The target was a DUF4265 domain-containing protein from Actinomycetes.

Target sequence: MLNVTDIPAAEHPHSFPELTITRCCFSPAQSPFFTYGICYLDVVTIDSAHLVASVVQKSGHRTLRVALVADHQDRNQLHELLHGKVVEAALPHEWLQSTYLSVDLPPGTDPATLREALKAPAQAGALHWEIDS

Starting minibinder sequence: QSESSEERLRRRAANALEALIKKGKSMGDKELVELAKRTIEKIRRKHGIDSRMRIKMVVLINLAEEIIKSGSKENIRRALSIMRSILRQ

Structure prediction before any mutation:
């Protein structure tokens, strides 16, 4: 079991010859689209190929992901609606192809307004969503 | 005759992957072809599709449409990443 330091180990990568300990910082406004179990500011180890080897401390951030069905007639309306909701909530986020949304949820953040907006479209099969920790 | 939501998603994902196989062959992209073939097989074998898998399949379908239209190398890399994630699940 690796103990996590609160010191940014990335400043001293050569201090850990086989592994680097750092905070996951893809971009302040971005969450990884296809990486599960790793959230913004999690403390991770990085191998010599610059890939995450393990998560040693959870930050408390979560990631909300929404995938819009590409050929659904309401797709553009849903994109605009969801985009407005995340901007209004001042949540860091990123869109892939205007159809896949990744939202960072800081510790203690309740995305209630966004969850409410997702309910009916999800039931109608227009999108799928999840929260990852 | 009616098709469940899960059956439709599986069919759409399989169709998208078959299209990526054809595109990969035309581009000489062996990794795209091989991963797409493995991903079709994985999807066929998996019993039940949880919400995480549904999202991966929808994003893959959407990326495939763009790849067929443009041949974008960036979108191909993203699709390979999703396929690897599906295969690990």
């Amino acid at each position: 079991m690796l103990n996590v330091t609160d010191i940014p180990a990335a400043e001293h990568p050569h201090s850990f010859p086989e592994l680097t300990i750092t905070r996951c910082c893809f971009s302040p406004a971005q969450s990884p689209f296809f990486t599960y179990g790793i959230c913004y500011l999690d403390v991770v180890t990085i191998d010599s190929a610059h890939l995450v080897a393990s998560v040693v401390q959870k930050s408390g951030h979560r990631t909300l992901r929404v995938a819009l069905v590409a050929d659904h007639q309401d797709r553009n309306q849903l994109h605009e609606l969801l985009h407005g909701k995340v901007v209004e909530a001042a949540l860091p986020h990123e869109w892939l192809q205007s159809t896949y949304l990744s939202v960072d949820l800081p510790p203690g953040t309740d995305p209630a307004t966004l969850r409410e907006a997702l309910k009916a479209p999800a039931q109608a099969g227009a999108l799928h969503w999840e929260i990852d920790s | 005759q009616s098709e469940s939501s899960e059956e439709r998603l599986r069919r759409r994902a399989a169709n998208a992957l078959e299209a990526l196989i054809k595109k990969g062959k035309s581009m000489g992209d062996k990794e795209l072809v091989e991963l797409a073939k493995r991903t079709i097989e994985k999807i066929r074998r998996k019993h039940g599709i949880d919400s995480r898998m549904r999202i991966k399949m929808v994003v893959l379908i959407n990326l495939a449409e763009e790849i067929i239209k443009s041949g974008s190398k960036e979108n191909i890399r993203r699709a390979l990443s999703i396929m690897r994630s599906i295969l690990r699940q």

All structures and binding effects described here were predicted by computation, and none was measured.

The first mutant carried R78N, a swap in the binder's helix 4, where arginine had rested against target L96. Upon this swap, the complex was predicted to form far more readily, and the mutant became the incumbent. Asparagine lay against target A29 instead. A short, neutral side chain may have suited this largely nonpolar patch better than a long, charged one.

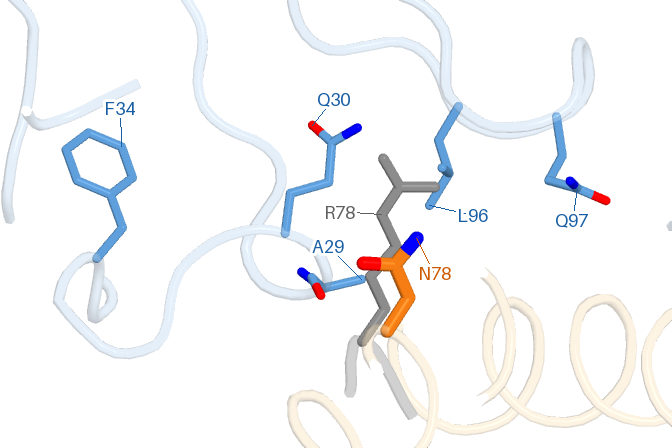
R78N near target A29, F34 and L96, with the old side chain gray, the new one orange and target residues blue. Each close-up shows one of several predicted models, with close polar atoms joined by dashes; the text counts only contacts that most of the models share.

S85A, also in helix 4, replaced a serine with no steady target contact. The swap likely disfavored complex formation and was dropped. Alanine made no steady contact either, while binder N78 and S81 lost touch with target A29, so any effect was probably indirect.

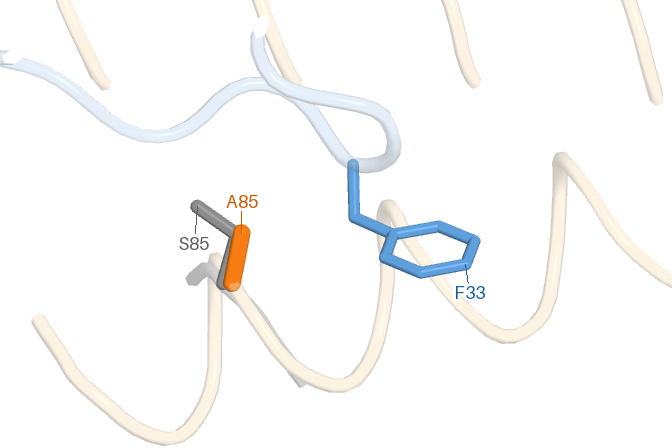
S85A beside target F33.

In helix 3, R52Y replaced an arginine that lay against target Y36 and formed salt bridges with target E130 and D132. The variant was predicted to be far less able to bind and was discarded. No reliable bound arrangement emerged. Tyrosine carries no positive charge and presumably could not satisfy the acidic pair.

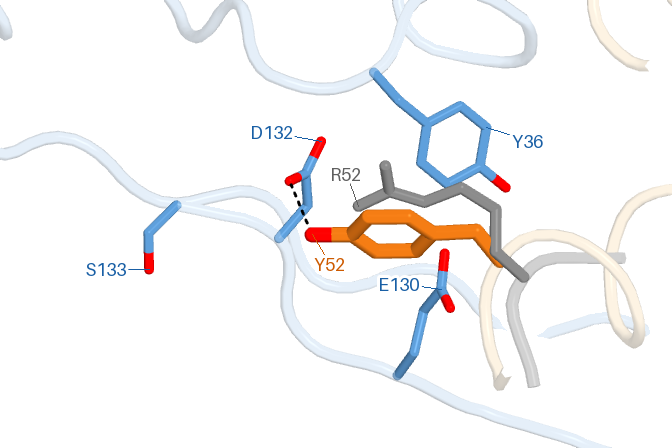
R52Y with target Y36, E130 and D132.

E66R reversed the charge of a helix 3 glutamate that only grazed target Q97. With this swap, the modelled complex formed less readily, and the incumbent stood. Arginine packed against Q97 and hydrogen-bonded to it, including its backbone, but binder N78 moved from target A29 to F34 and binder S81 lost A29. The new bonds may not have repaid that rearrangement.

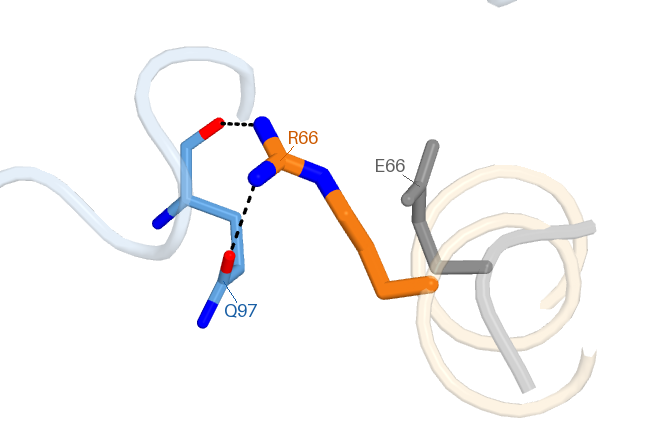
E66R beside target Q97.

R12S and V59P were made together, replacing a helix 1 arginine salt-bridged to target D71 and a helix 3 valine resting on target Y100. The pair likely disfavored complex formation strongly and was rejected. The binder could not be placed with confidence. Serine cannot form a salt bridge and proline tends to break helices, so either could have been responsible.

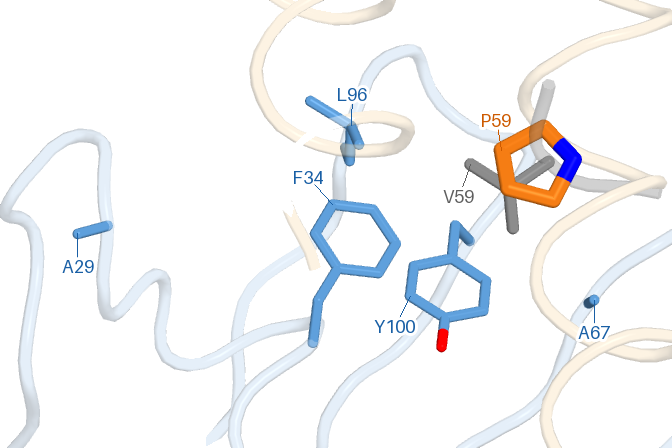
V59P with target F34, A67, L96 and Y100.

E66Q neutralized the binder glutamate at the fringe of target Q97. The variant was expected to bind about as well as the incumbent, which was retained. Glutamine likewise only brushed Q97, and binder S81 shifted from target A29 to F34. The negative charge at position 66 therefore seemed dispensable.

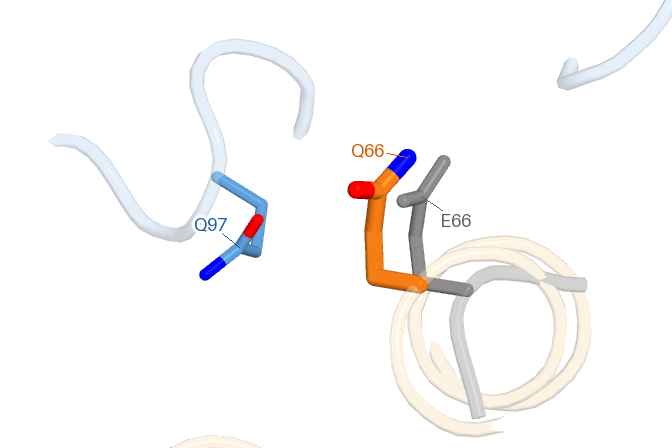
E66Q beside target Q97.

L63F and E66K altered two helix 3 residues that each made only glancing contact with target Q97. Upon these swaps, the complex was predicted to form less readily, and neither was kept. Phenylalanine packed against target L96 and Q97, while lysine remained peripheral. The binder shifted, N78 and S81 leaving target A29 and S81 meeting F34. The bulky ring may have displaced it, although the lysine could also have contributed.

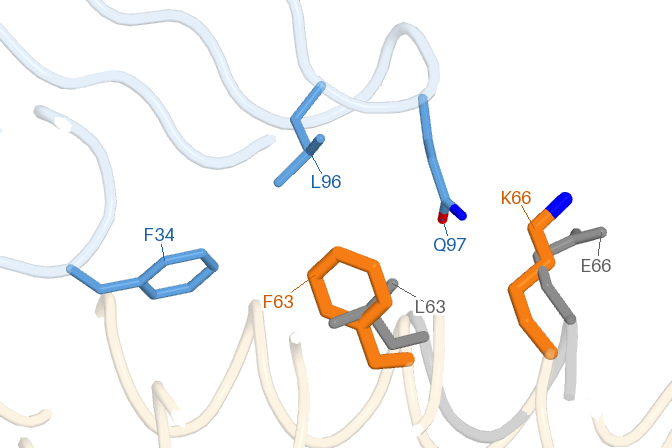
L63F and E66K with target F34, L96 and Q97.

R52K conserved the charge of the binder residue that touched target Y36 and paired with E130 and D132. The swap likely disfavored complex formation and was not adopted. Lysine still lay against Y36 but formed neither salt bridge, and the binder's contacts with target A29 disappeared. Together with the tyrosine result, this suggested a need for the reach and broad, charged guanidinium group of arginine.

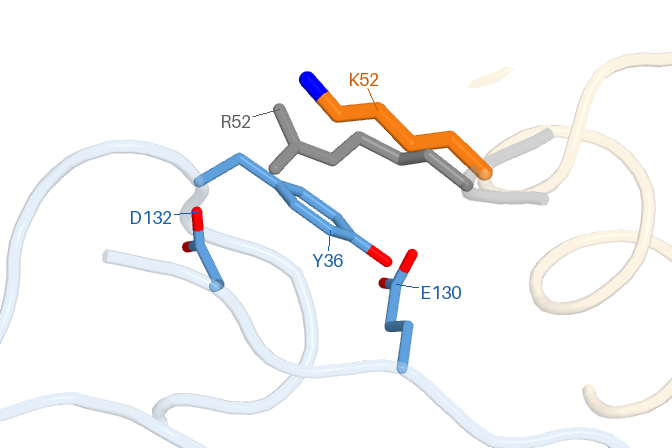
R52K with target Y36, E130 and D132.

K56R and N62S came together in helix 3. The lysine had rested on target Y36, while the asparagine had packed against target A70 and hydrogen-bonded to the backbone of L68 and A70. The mutant was predicted to be much less able to bind and was set aside. Arginine kept the Y36 contact, but serine bonded to target T99 instead of the backbone. Binder N75 gained packing on target Q97, and the A29 contacts vanished. Loss of the backbone bonds was the likelier cause, though neither swap was tested alone.

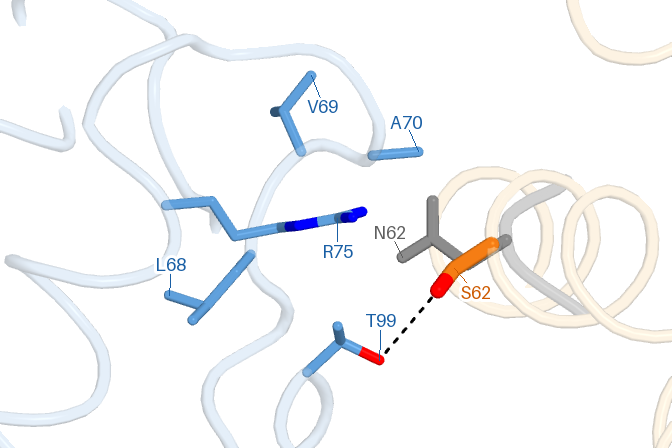
N62S with target L68, A70 and T99.

R54Q and N78L replaced a helix 3 arginine lying against target H128 and the helix 4 asparagine lying against target A29. With both swaps, the modelled complex formed less readily, so the incumbent remained. Glutamine kept the H128 contact and added a hydrogen bond, and binder V58 and V59 gained packing. Leucine, however, only skimmed target P28 and L96, and binder S81 lost A29. A poorer fit at 78 or the lost charge at 54 might have outweighed the gains.

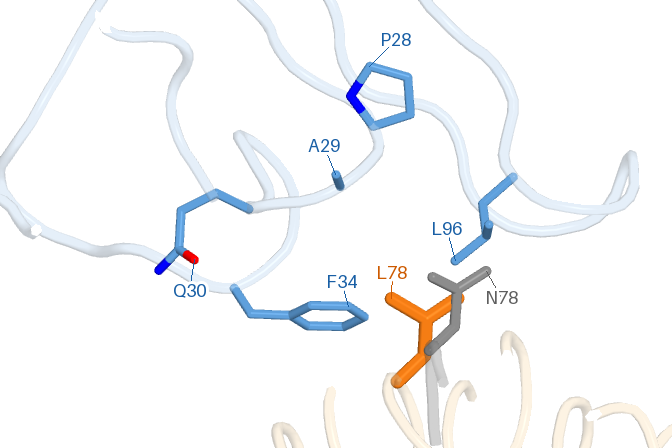
N78L with target P28, A29 and L96.

R52Y was next combined with E66H, replacing the binder's partner for target Y36, E130 and D132 along with the glutamate bordering target Q97. The combination likely disfavored complex formation severely and was discarded. No dependable placement was found. Since R52Y alone had done the same, little could be inferred about histidine.

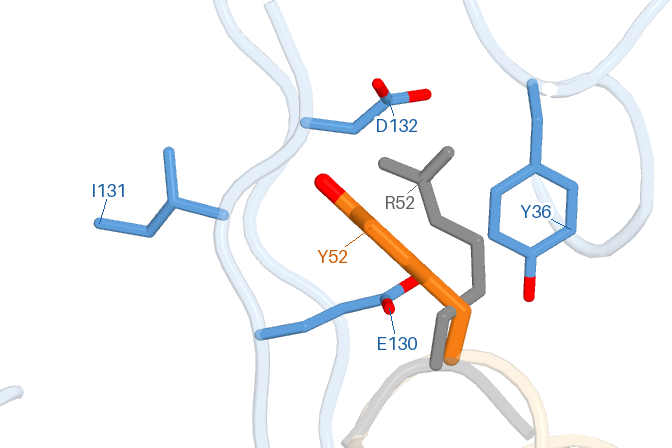
R52Y with target Y36, E130 and D132.

R54K exchanged the binder arginine resting on target H128 for another basic residue. The variant was predicted to be better able to bind and became the incumbent. Lysine packed against the same histidine. Its slimmer tip may have fitted more easily, but the contacts did not explain the gain.

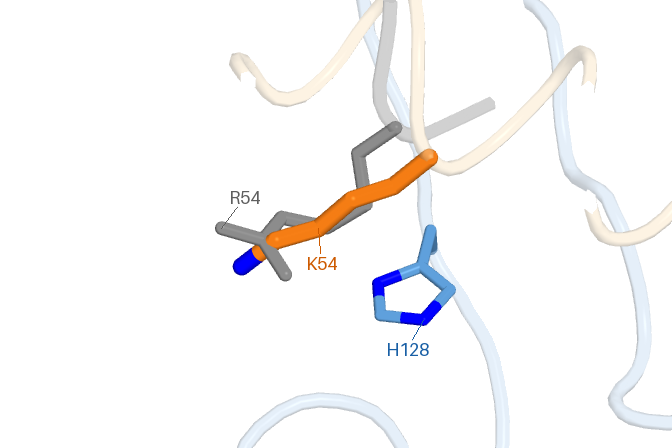
R54K beside target H128.

S85M enlarged a helix 4 serine that, in this incumbent, lightly touched target F34 and Y36. Upon the swap, the complex was expected to form less readily, and serine was retained. Methionine packed against both rings, yet the added contact did not help. Because alanine had also fared worse, the position may have preferred a small polar group.

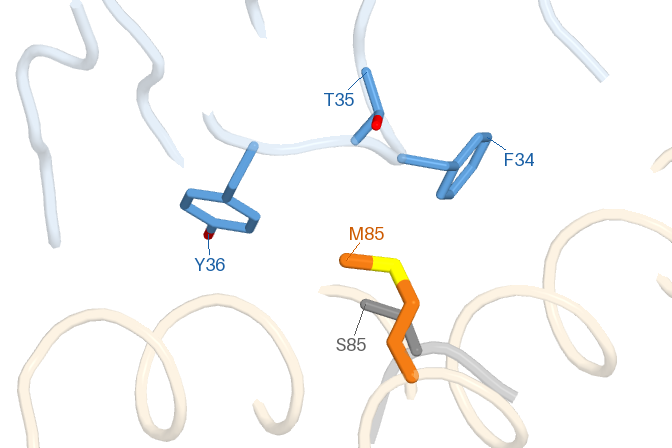
S85M with target F34 and Y36.

S81D introduced a charge in helix 4, where serine now lay against target F34. The swap likely left complex formation essentially unaffected and was not carried forward. Aspartate kept that contact, while binder R52 came close to the similarly charged target R65. Position 81 was perhaps exposed enough to tolerate an acid.

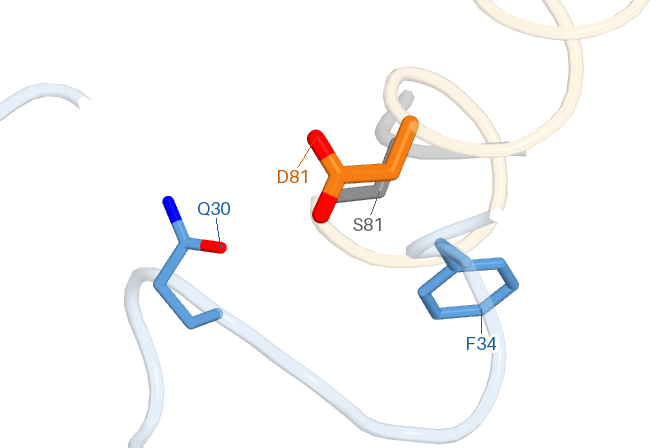
S81D with target Q30 and F34.

E66F and N78F replaced binder residues then packed against target Q97 and A29, respectively. The mutant was predicted to be far less able to bind and was rejected. F66 stayed on Q97, F78 lay against target L96, and binder V59 gained contact with target F34. Like the original arginine, F78 was large and met L96 rather than A29, which may have been unfavorable, although its effect could not be separated from that of F66.

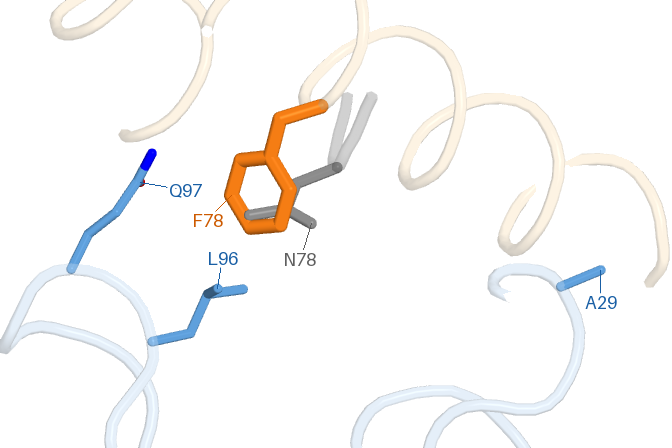
N78F with target A29, L96 and Q97.

I55V and E65G were paired in helix 3. The isoleucine had sat among target A67, Y100, H128, W129 and E130, whereas the glutamate had scarcely reached target A70. Upon these swaps, the modelled complex formed far more readily, and the mutant became the incumbent. Valine kept those neighbors except A67, glycine made no steady contact, and binder V58 gained packing on target V69 and H128. The smaller residues may have let the helix settle more snugly, but neither could be credited alone.

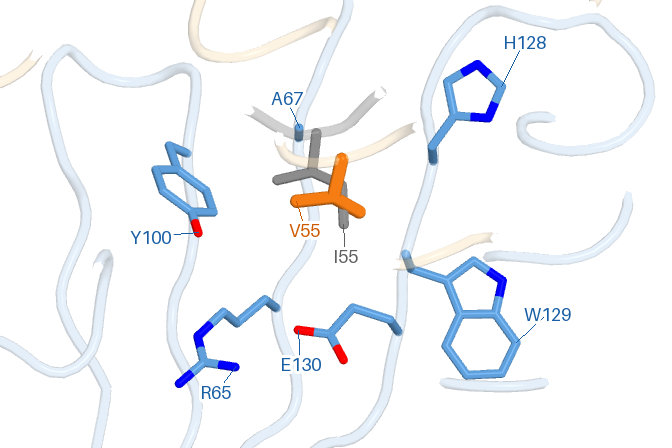
I55V with target A67, Y100, H128, W129 and E130.

K54L placed a hydrophobic residue where the binder's lysine rested on target H128. The swap likely disfavored complex formation, and lysine was kept. Leucine still packed against H128, and binder S85 gained contact with target Y36. The contacts offered no clear reason, though a flexible, charged side chain may have suited the site better.

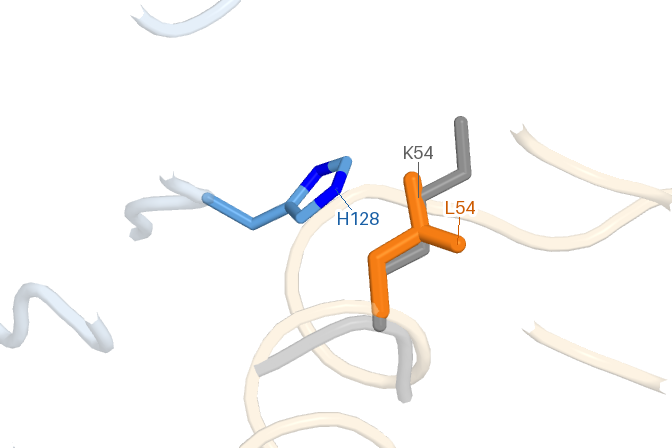
K54L beside target H128.

The best design overall carried R78N, R54K, I55V and E65G. Its interface was modelled with confidence, and it was predicted to bind far better than the starting minibinder.

Final sequence: QSESSEERLRRRAANALEALIKKGKSMGDKELVELAKRTIEKIRRKHGIDSRMKVKMVVLINLAGEIIKSGSKENIRNALSIMRSILRQ

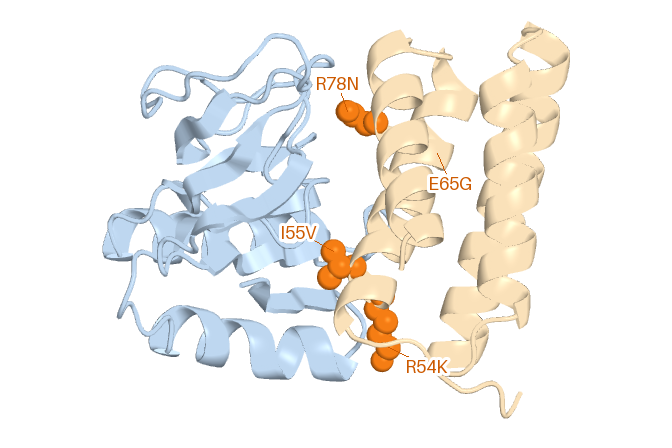
The final complex, with the target pale blue, the binder pale orange and side chains differing from the start as orange spheres.

For this target, the predictions favored a helix 3 with compact hydrophobic residues, V55, V58 and V59, covering the target surface around A67, Y100 and H128, with the valine at 55 accompanied by glycine at 65. Polar anchors flanked this core: arginine at 52 for target E130 and D132 and, on less direct evidence, asparagine at 62 for the backbone of target L68 and A70. Lysine was preferred at 54 against target H128. Binder R12, K56 and N75 also engaged target D71, Y36 and Q97, respectively, but were never varied alone. In helix 4, the predictions favored a short polar asparagine at 78, beside S81 and I82 on target F34, and serine at 85. They argued against replacing R52, even with lysine, against arginine at 66 and, more tentatively, against proline within helix 3 or bulky groups at 63, 78 and 85. Extra contacts alone did not reliably improve predicted binding.